# A nanobody against a Mycobacteroides abscessus NTF2 family protein

Our target is a nuclear transport factor 2 (NTF2) family protein from Mycobacteroides abscessus, possibly a single domain of it. Its site combines a helical face with neighboring strands and loops.

Target sequence: MAALVPPLLASCAPRLSPEEEVRRDFDKRVEAYNAGDLARYNSFLCPSFISAINNSGLNTEPEKNLKDGLAAKGKLVVAGFDQVNISGDTATANVLLEYEKISTDVSYHPVMMTFKRANGTWKQCQI

Starting nanobody: QVQLQESGGGLVQAGGSLRVSCAASGRLTSSYVMAWFRQAPGKEREFLAAMNWDGTTKYGDSVRGRFTISRDYAKNSVDLQLDGLRPEDTAVYYCAAIRREERGGPGFFRIYWGQGTQVTVSS

Predicted structure:
């Protein structure tokens, strides 16, 4: 009896396209933020990114800022995620984020983010 | 968009000095922190110095007292003076421009990196 199903359909897990993997990992990062899990949130950032923000003086109270932000602004929502471009282990995506509770006096617009794949995870390395 | 270009790298004898410069091709606003990093082969990028808009500075422990970050308004650049250089300072030196990105959420930042300039310190 010959195999009726191609090997691709018999894989151990569904294979996501690289574009879908980038979105998956970004969604996990947002989930971590919304759960107040700063350590997991940071695990989706490249080491160079983390070093830059931690040494910039701009990230002085991250646990407090996360807690206060959630209380005041509500959860972070991915309102747009498009123009995903993959080049090997590098990706870019046009991302729009909004806050659940805020009718904003801050201009919301998409931000092009750059990601690099490391150890099976797409991590943000720069804008 | 901000684009950064480093210059001023080269070969220098131990104990010598170099000045590396970071020129911006876009407008840097008051919200940016300018920083210098370096990366030796096989190592992670190491923080060296940062300067925020108001001129406040921060230095990495390994270079405190030897390196000085400054702004050169005439050249529209942020410079790093490298004094007392040692062979272990050999690396590619990178400039970064860092700011908060409120549109990307409270924990989001925007970072632009330059291409790097090689500094080689011989014994």
């Amino acid at each position: 009896m010959a195999a009726l199903v191609p090997p691709l359909l018999a894989s151990c897990a569904p294979r996501l396209s690289p574009e879908e993997e980038v979105r998956r990992d970004f969604d996990k990062r947002v989930e971590a933020y919304n759960a107040g899990d700063l350590a997991r949130y940071n695990s989706f950032l490249c080491p160079s990114f983390i070093s830059a923000i931690n040494n910039s003086g701009l990230n002085t109270e991250p646990e407090k800022n996360l807690k206060d932000g959630l209380a005041a602004k509500g959860k972070l929502v991915v309102a747009g995620f498009d123009q995903v471009n993959i080049s090997g282990d590098t990706a870019t995506a046009n991302v729009l984020l909004e806050y659940e509770k805020i009718s904003t006096d801050v201009s919301y617009h998409p931000v092009m983010m750059t990601f690099k794949r490391a150890n099976g995870t797409w991590k943000q390395c720069q804008i | 968009q901000v684009q950064l270009q480093e210059s001023g790298g080269g070969l220098v004898q131990a104990g010598g000095s170099l000045r590396v410069s970071c020129a911006a091709s876009g407008r840097l606003t008051s919200s940016y922190v300018m920083a210098w990093f370096r990366q030796a082969p096989g190592k992670e990028r190491e923080f060296l110095a940062a300067m925020n808009w108001d001129g406040t500075t921060k230095y990495g422990d390994s270079v405190r007292g030897r390196f000085t970050i400054s702004r050169d308004y005439a050249k529209n650049s942020v410079d790093l003076q490298l004094d007392g250089l040692r062979p272990e300072d050999t690396a590619v030196y990178y400039c970064a421009a860092i700011r908060r990105e409120e549109r990307g959420g409270p924990g989001f930042f925007r970072i632009y990196w330059g291409q790097g300039t090689q500094v080689t310190v011989s014994s």

The structures and outcomes here are computed, not measured, with each effect on binding predicted from a computational model of the interface. Numbering runs sequentially along each chain, without an antibody scheme. Each round makes substitutions in the nanobody and is compared with the running best.

## The hydrophobic side chains of CDR3

We begin with Phe108Ser and Ile111Asn. Phe108 rests against target Tyr41, Leu76 and Leu97, and Ile111 against target Phe49. The calculation strongly disfavors the pair. No reliable complex emerges, probably because polar groups replace two hydrophobic contacts, though we cannot apportion the blame.

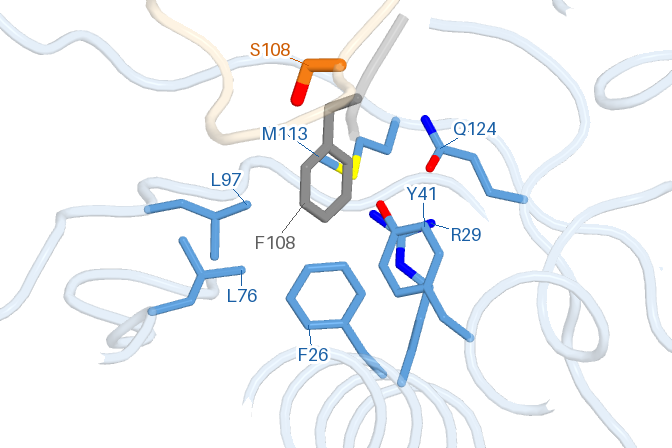
Phe108Ser near target Tyr41, Leu76 and Leu97, with the old side chain gray, the new one orange and target residues blue. Dashes in these pictures mark polar contacts in a single prediction; the description keeps to bonds found in a majority of the models.

Round 2 combines Arg103Pro and Phe109Met. Arg103 touches target Ser107 and hydrogen-bonds to target His109, while Phe109 sits among target Phe49, Ile53, Leu58 and Asn59. Computed binding goes down sharply, and the model cannot place the nanobody with confidence. Proline may constrain the loop, or methionine may replace the flat ring poorly.

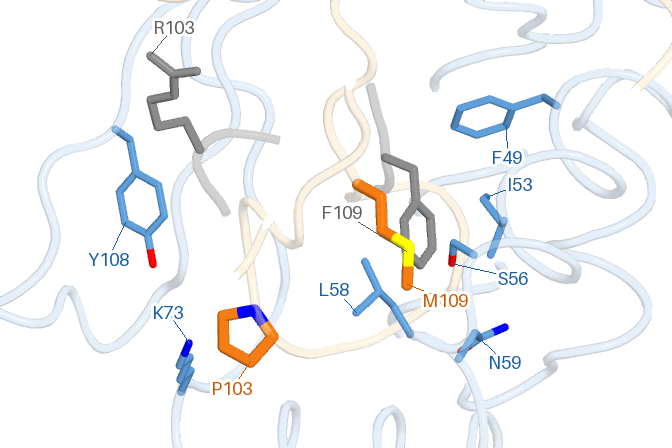
Arg103Pro and Phe109Met, with target Phe49, Ile53, Leu58 and Asn59.

## The first half of CDR3

Next come Glu101Gly and Gly105Phe. Glu101 only grazes target Val111, and Gly105 target Leu97 and Tyr99. The calculation strongly favors this pair, which becomes the running best. Neither new residue holds a steady contact, but the pose shifts: nanobody Pro106 gains target Glu98 and Tyr108, and framework Arg45 reaches target Ser48. Moving the flexible glycine may let the loop settle differently.

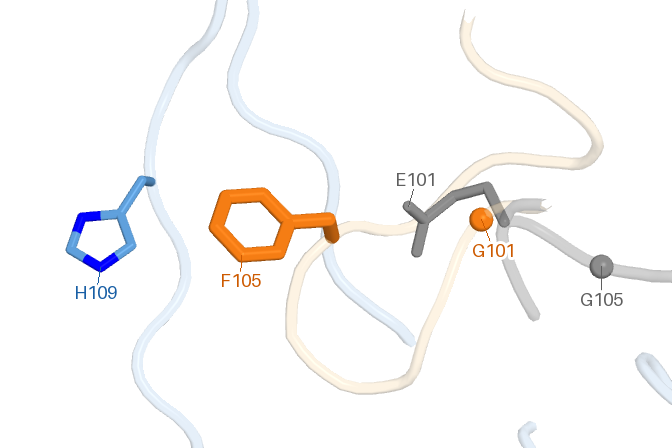
Glu101Gly and Gly105Phe near target His109, with the old binder laid onto the new pose.

Arg100Ser shortens a side chain that hydrogen-bonds to the backbone of target Leu58. Computed binding goes down. Serine hardly reaches that leucine, and nanobody Phe108 loses target Pro62, suggesting that arginine's reach helps hold the loop in place.

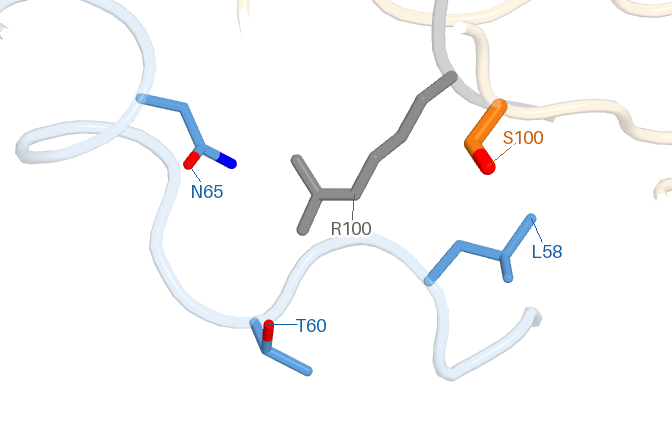
Arg100Ser beside target Leu58, Thr60 and Asn65.

Glu102Asp trims one methylene from a residue that brushes target Tyr99. This is favored by the calculation and carried forward. Asp102 hydrogen-bonds through its backbone to that tyrosine, and nanobody Arg100 now also leans on target Leu58. With the charge unchanged, the benefit probably lies in loop geometry.

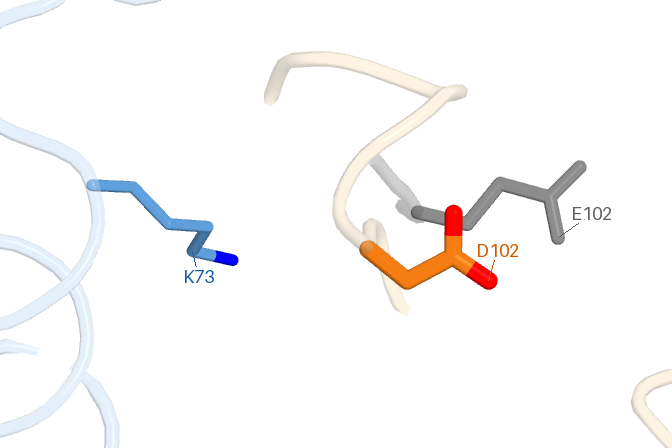
Glu102Asp with target Lys73.

Round 6 tries Gly101Asn, where glycine lies just within reach of target Lys73 and Tyr99. We see a large drop in computed binding. Asparagine finds no lasting partner, the Asp102 hydrogen bond disappears, and nanobody Phe108 loses target Leu38 and Pro62. The loop may need glycine's backbone freedom here.

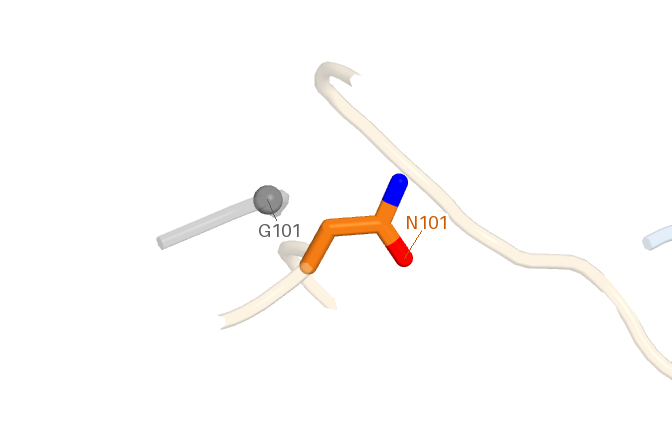
Gly101Asn, with no target residue close enough to draw.

## CDR1, CDR2 and the middle of CDR3

Lys58Ala, in CDR2, changes a residue that hydrogen-bonds to target Asn55, and comes with Gly101Leu at that same lightly touching glycine. The calculation heavily disfavors them. In a different pose, Ala58 meets target Asn55 and Ser56, and Leu101 meets target Tyr108. This fits a preference for glycine at 101, although the missing lysine may matter too.

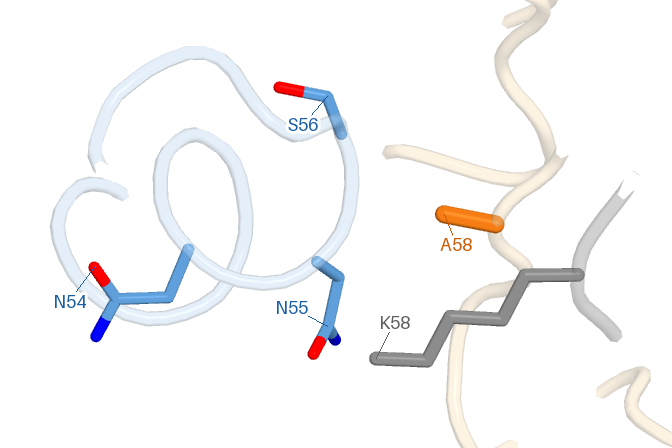
Lys58Ala facing target Asn54, Asn55 and Ser56.

Now we take Val33Trp and Arg103Tyr. Val33, in CDR1, lies against target Ser56 and Leu58; Arg103 by now contacts target Ile102 and forms a salt bridge with target Asp105. Computed binding falls steeply, leaving no dependable pose. Tryptophan may crowd the valine's space, and tyrosine cannot supply the positive charge.

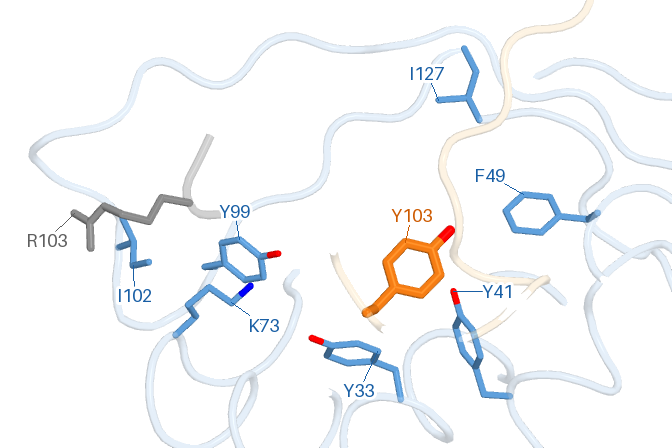
Arg103Tyr laid onto the earlier design's pose, with target Lys73, Tyr99 and Ile102.

Phe105Val replaces a ring that only skims target Tyr99. The calculation disfavors it. Valine reaches target Leu66, but the Asp102 hydrogen bond goes, as does nanobody Arg103's contact with target Ile102. A side chain that branches close to the backbone may reshape the loop.

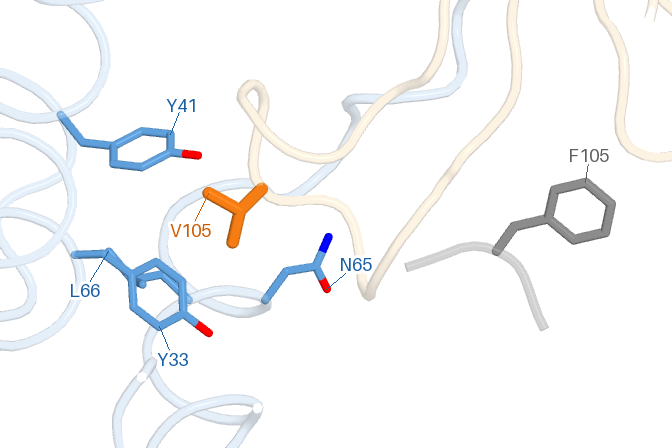
Phe105Val near target Tyr33, Tyr41 and Leu66, with the old binder laid onto the new pose.

Pro106Ser alters a residue nestled against target Leu97, Tyr99 and Tyr108. Computed binding goes far down. Serine makes only glancing contact with target Tyr33 and Tyr41, and nanobody Arg103 loses its salt bridge. Proline likely provides both a nonpolar surface and a fixed bend.

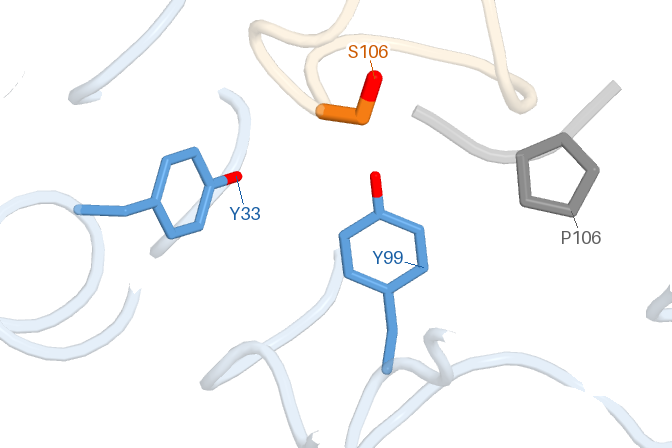
Pro106Ser with target Tyr33 and Tyr99, the old binder laid onto the new pose.

In round 11 we have Gly104Pro, at a glycine in faint contact with target Val106 and Tyr108. It is strongly disfavored by the calculation. The pose shifts, proline just brushes target Lys73, and nanobody Arg100, Asp102 and Arg103 each lose a contact. This turn may require backbone angles that proline cannot adopt.

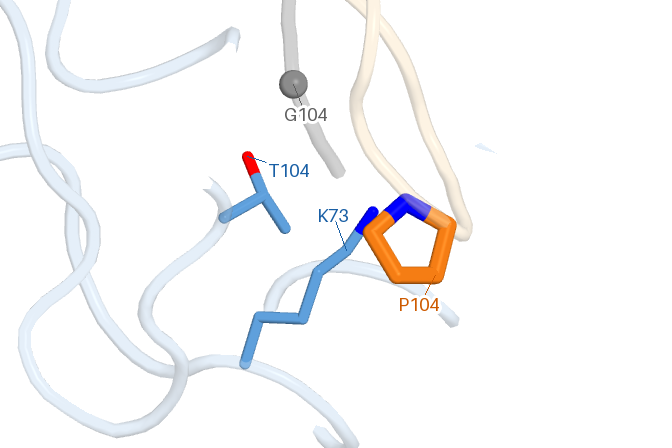
Gly104Pro near target Lys73 and Thr104, with the old binder laid onto the new pose.

Gly104Asn changes the same glycine, together with Phe108Trp. Phe108 now occupies a pocket of target Tyr33, Leu38, Tyr41, Pro62, Asn65 and Leu66. The result is a large fall in computed binding. Asn104 has no stable partner, and Trp108 scarcely touches target Tyr41. The larger ring may not fit, or losing glycine may again disturb the turn.

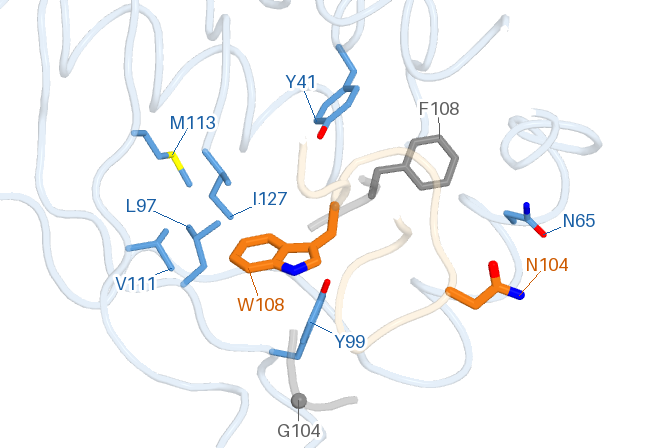
Gly104Asn and Phe108Trp, with target Tyr41, Asn65, Leu97 and Tyr99.

Val33Pro and Phe105Tyr revisit the valine on target Ser56 and Leu58 and the ring near target Tyr99. The calculation disfavors them by a wide margin. Pro33 keeps both neighbors, Tyr105 has no consistent contact, and nanobody Glu44, Asp102 and Arg103 each lose one. These contacts do not reveal which substitution is responsible.

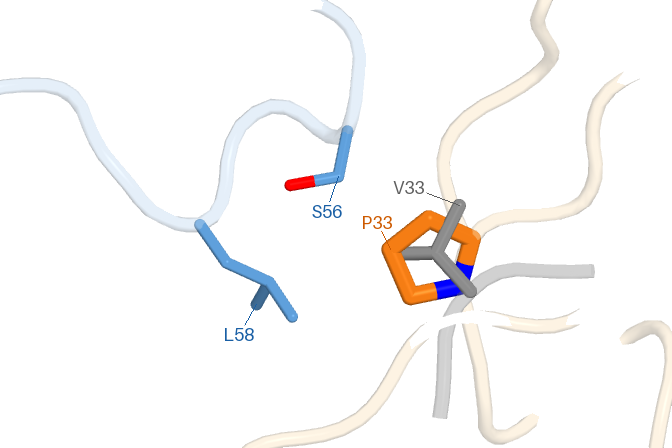
Val33Pro against target Ser56 and Leu58.

Round 14 pairs Asn52Lys with Gly107Pro. Asn52 barely reaches target Ser56, while the Gly107 backbone hydrogen-bonds to target Tyr99. Computed binding goes down. Lys52 meets target Gly57, and Pro107 contacts target Tyr33, Leu76 and Tyr99 without the hydrogen bond. Proline has no backbone NH to donate, which may outweigh the added packing.

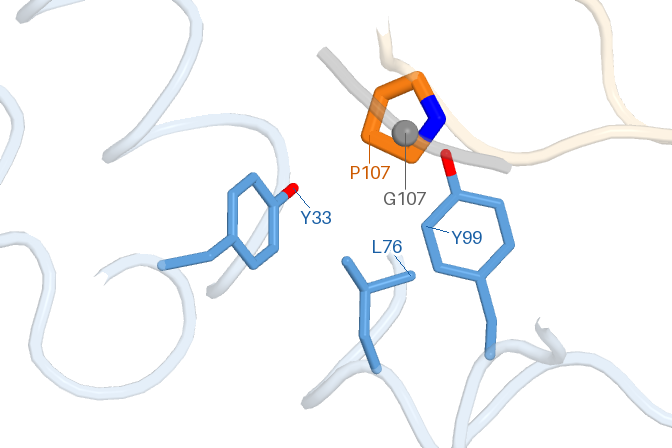
Gly107Pro among target Tyr33, Leu76 and Tyr99.

## The helical face and the adjoining pocket

Consider Phe109Gln with Ile111Ala. Phe109 covers target Phe49, Ile53, Leu58 and Asn59. Ile111 touches target Phe49, Ala52 and Ile53, and pairs backbone to backbone with target Ile127. This combination is strongly disfavored by the calculation. No convincing pose remains, plausibly because both substitutions strip hydrophobic cover from one patch.

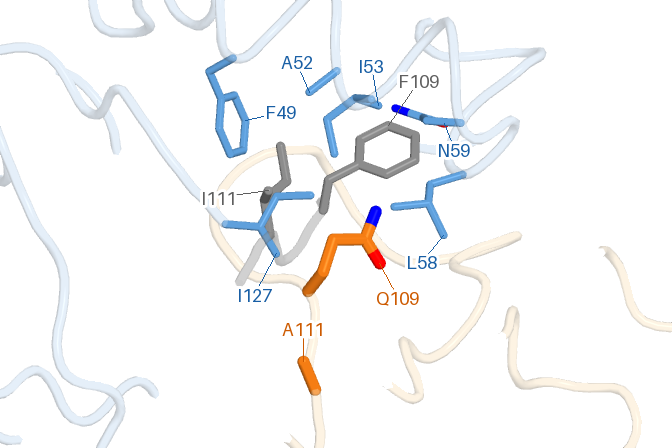
Phe109Gln and Ile111Ala, with target Phe49, Ile53, Leu58 and Ile127.

Ile98Tyr enlarges a side chain seated on target Ala52 and Ser56. Down goes computed binding, by a large amount, and the nanobody's placement becomes uncertain. Those small target residues let the helix approach closely, probably leaving too little room for tyrosine.

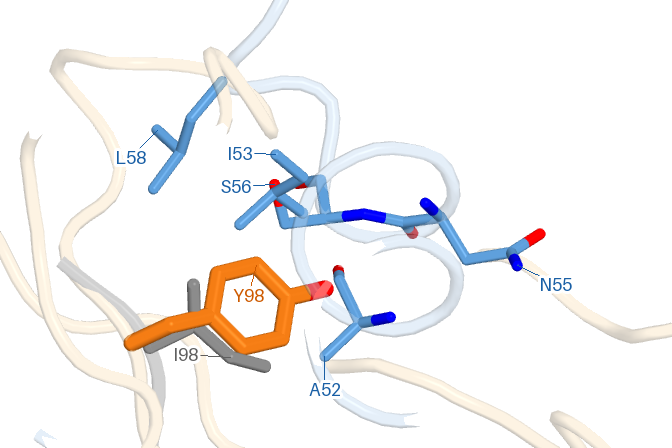
Ile98Tyr laid onto the earlier design's pose, beside target Ala52, Ile53 and Ser56.

Arg99Ser and Phe108Met change an arginine that grazes target Leu58 and the ring in the pocket by target Tyr33 and Tyr41. The calculation favors the pair, making it the running best. Ser99 still only grazes the leucine, Met108 keeps every pocket neighbor except target Asn65, and nanobody Phe105 gains target Val111 and Ile127. Flexible methionine may fit more comfortably, though Ser99 could contribute. The Asp102 hydrogen bond is lost, so it appears dispensable.

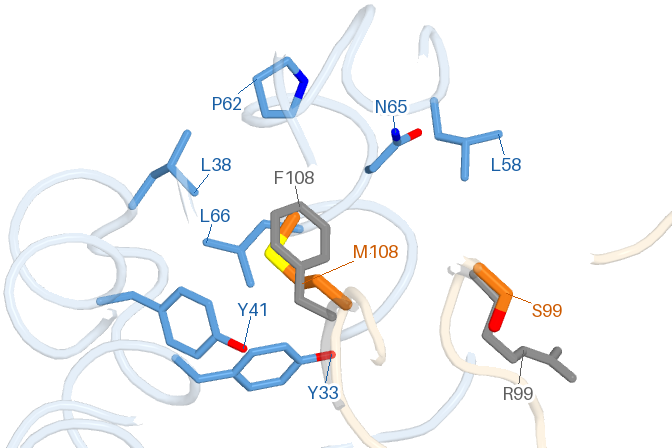
Arg99Ser and Phe108Met, with target Tyr33, Leu38, Tyr41, Leu58, Pro62 and Leu66.

Round 18 brings Arg100Gln and Phe109Tyr. Arg100 hydrogen-bonds to the target Leu58 backbone, and Phe109 sits on the patch around target Phe49. Computed binding goes down. Gln100 touches the leucine without that bond, while Tyr109 keeps the ring's neighbors and adds a hydrogen bond to target Asn59. As with serine at 100, losing arginine's bond is a plausible cause, but the new hydroxyl could also carry a cost.

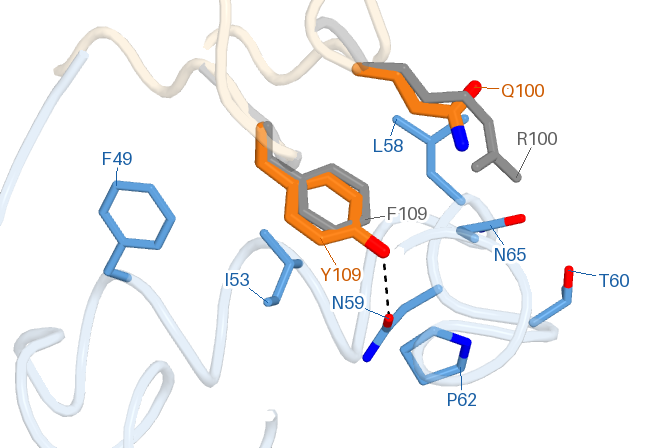
Arg100Gln and Phe109Tyr, with target Phe49, Ile53, Leu58 and Asn59.

## The whole interface

The best design comes from round 17 and carries Arg99Ser, Glu101Gly, Glu102Asp, Gly105Phe and Phe108Met, all in CDR3. The calculation favors it strongly over the start, with a confidently predicted interface.

Final nanobody: QVQLQESGGGLVQAGGSLRVSCAASGRLTSSYVMAWFRQAPGKEREFLAAMNWDGTTKYGDSVRGRFTISRDYAKNSVDLQLDGLRPEDTAVYYCAAISRGDRGFPGMFRIYWGQGTQVTVSS

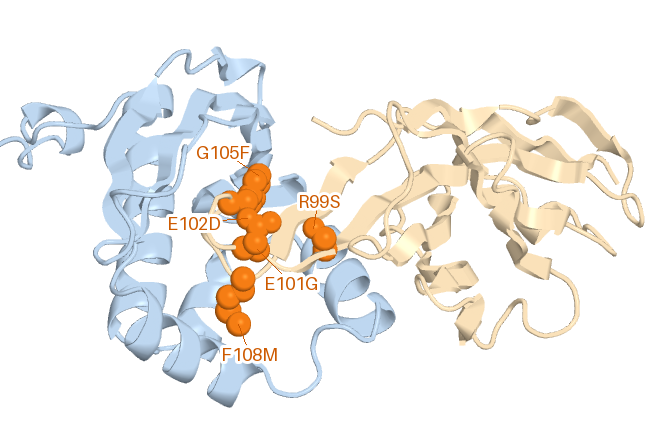
The final complex, with the target pale blue, the binder pale orange and side chains that differ from the start as orange spheres.

What does this target want? The predictions favor hydrophobic side chains of the right size: nanobody Ile98 against target Ala52 and Ser56, Phe109 and Ile111 over target Phe49 and Ile53, and Met108 in the pocket by target Tyr33 and Tyr41. Nanobody Pro106 covers the strand around target Tyr99, with Phe105 nearby on target Val111 and Ile127.

Around this core, the favored design keeps nanobody Arg100 bonded to the target Leu58 backbone, Arg103 paired with target Asp105, and Lys58 bonded to target Asn55. Glycines at nanobody positions 101, 104 and 107, with aspartate at 102, appear to suit the loop's shape.

The predictions argue against replacing those glycines or Pro106, adding bulk at nanobody positions 33, 98 or 108, and putting small or polar side chains on the hydrophobic patches. Much of that evidence comes from paired substitutions; the clearest single-position cases are for keeping nanobody Ile98, Arg100, Gly101, Asp102, Gly104, Phe105 and Pro106.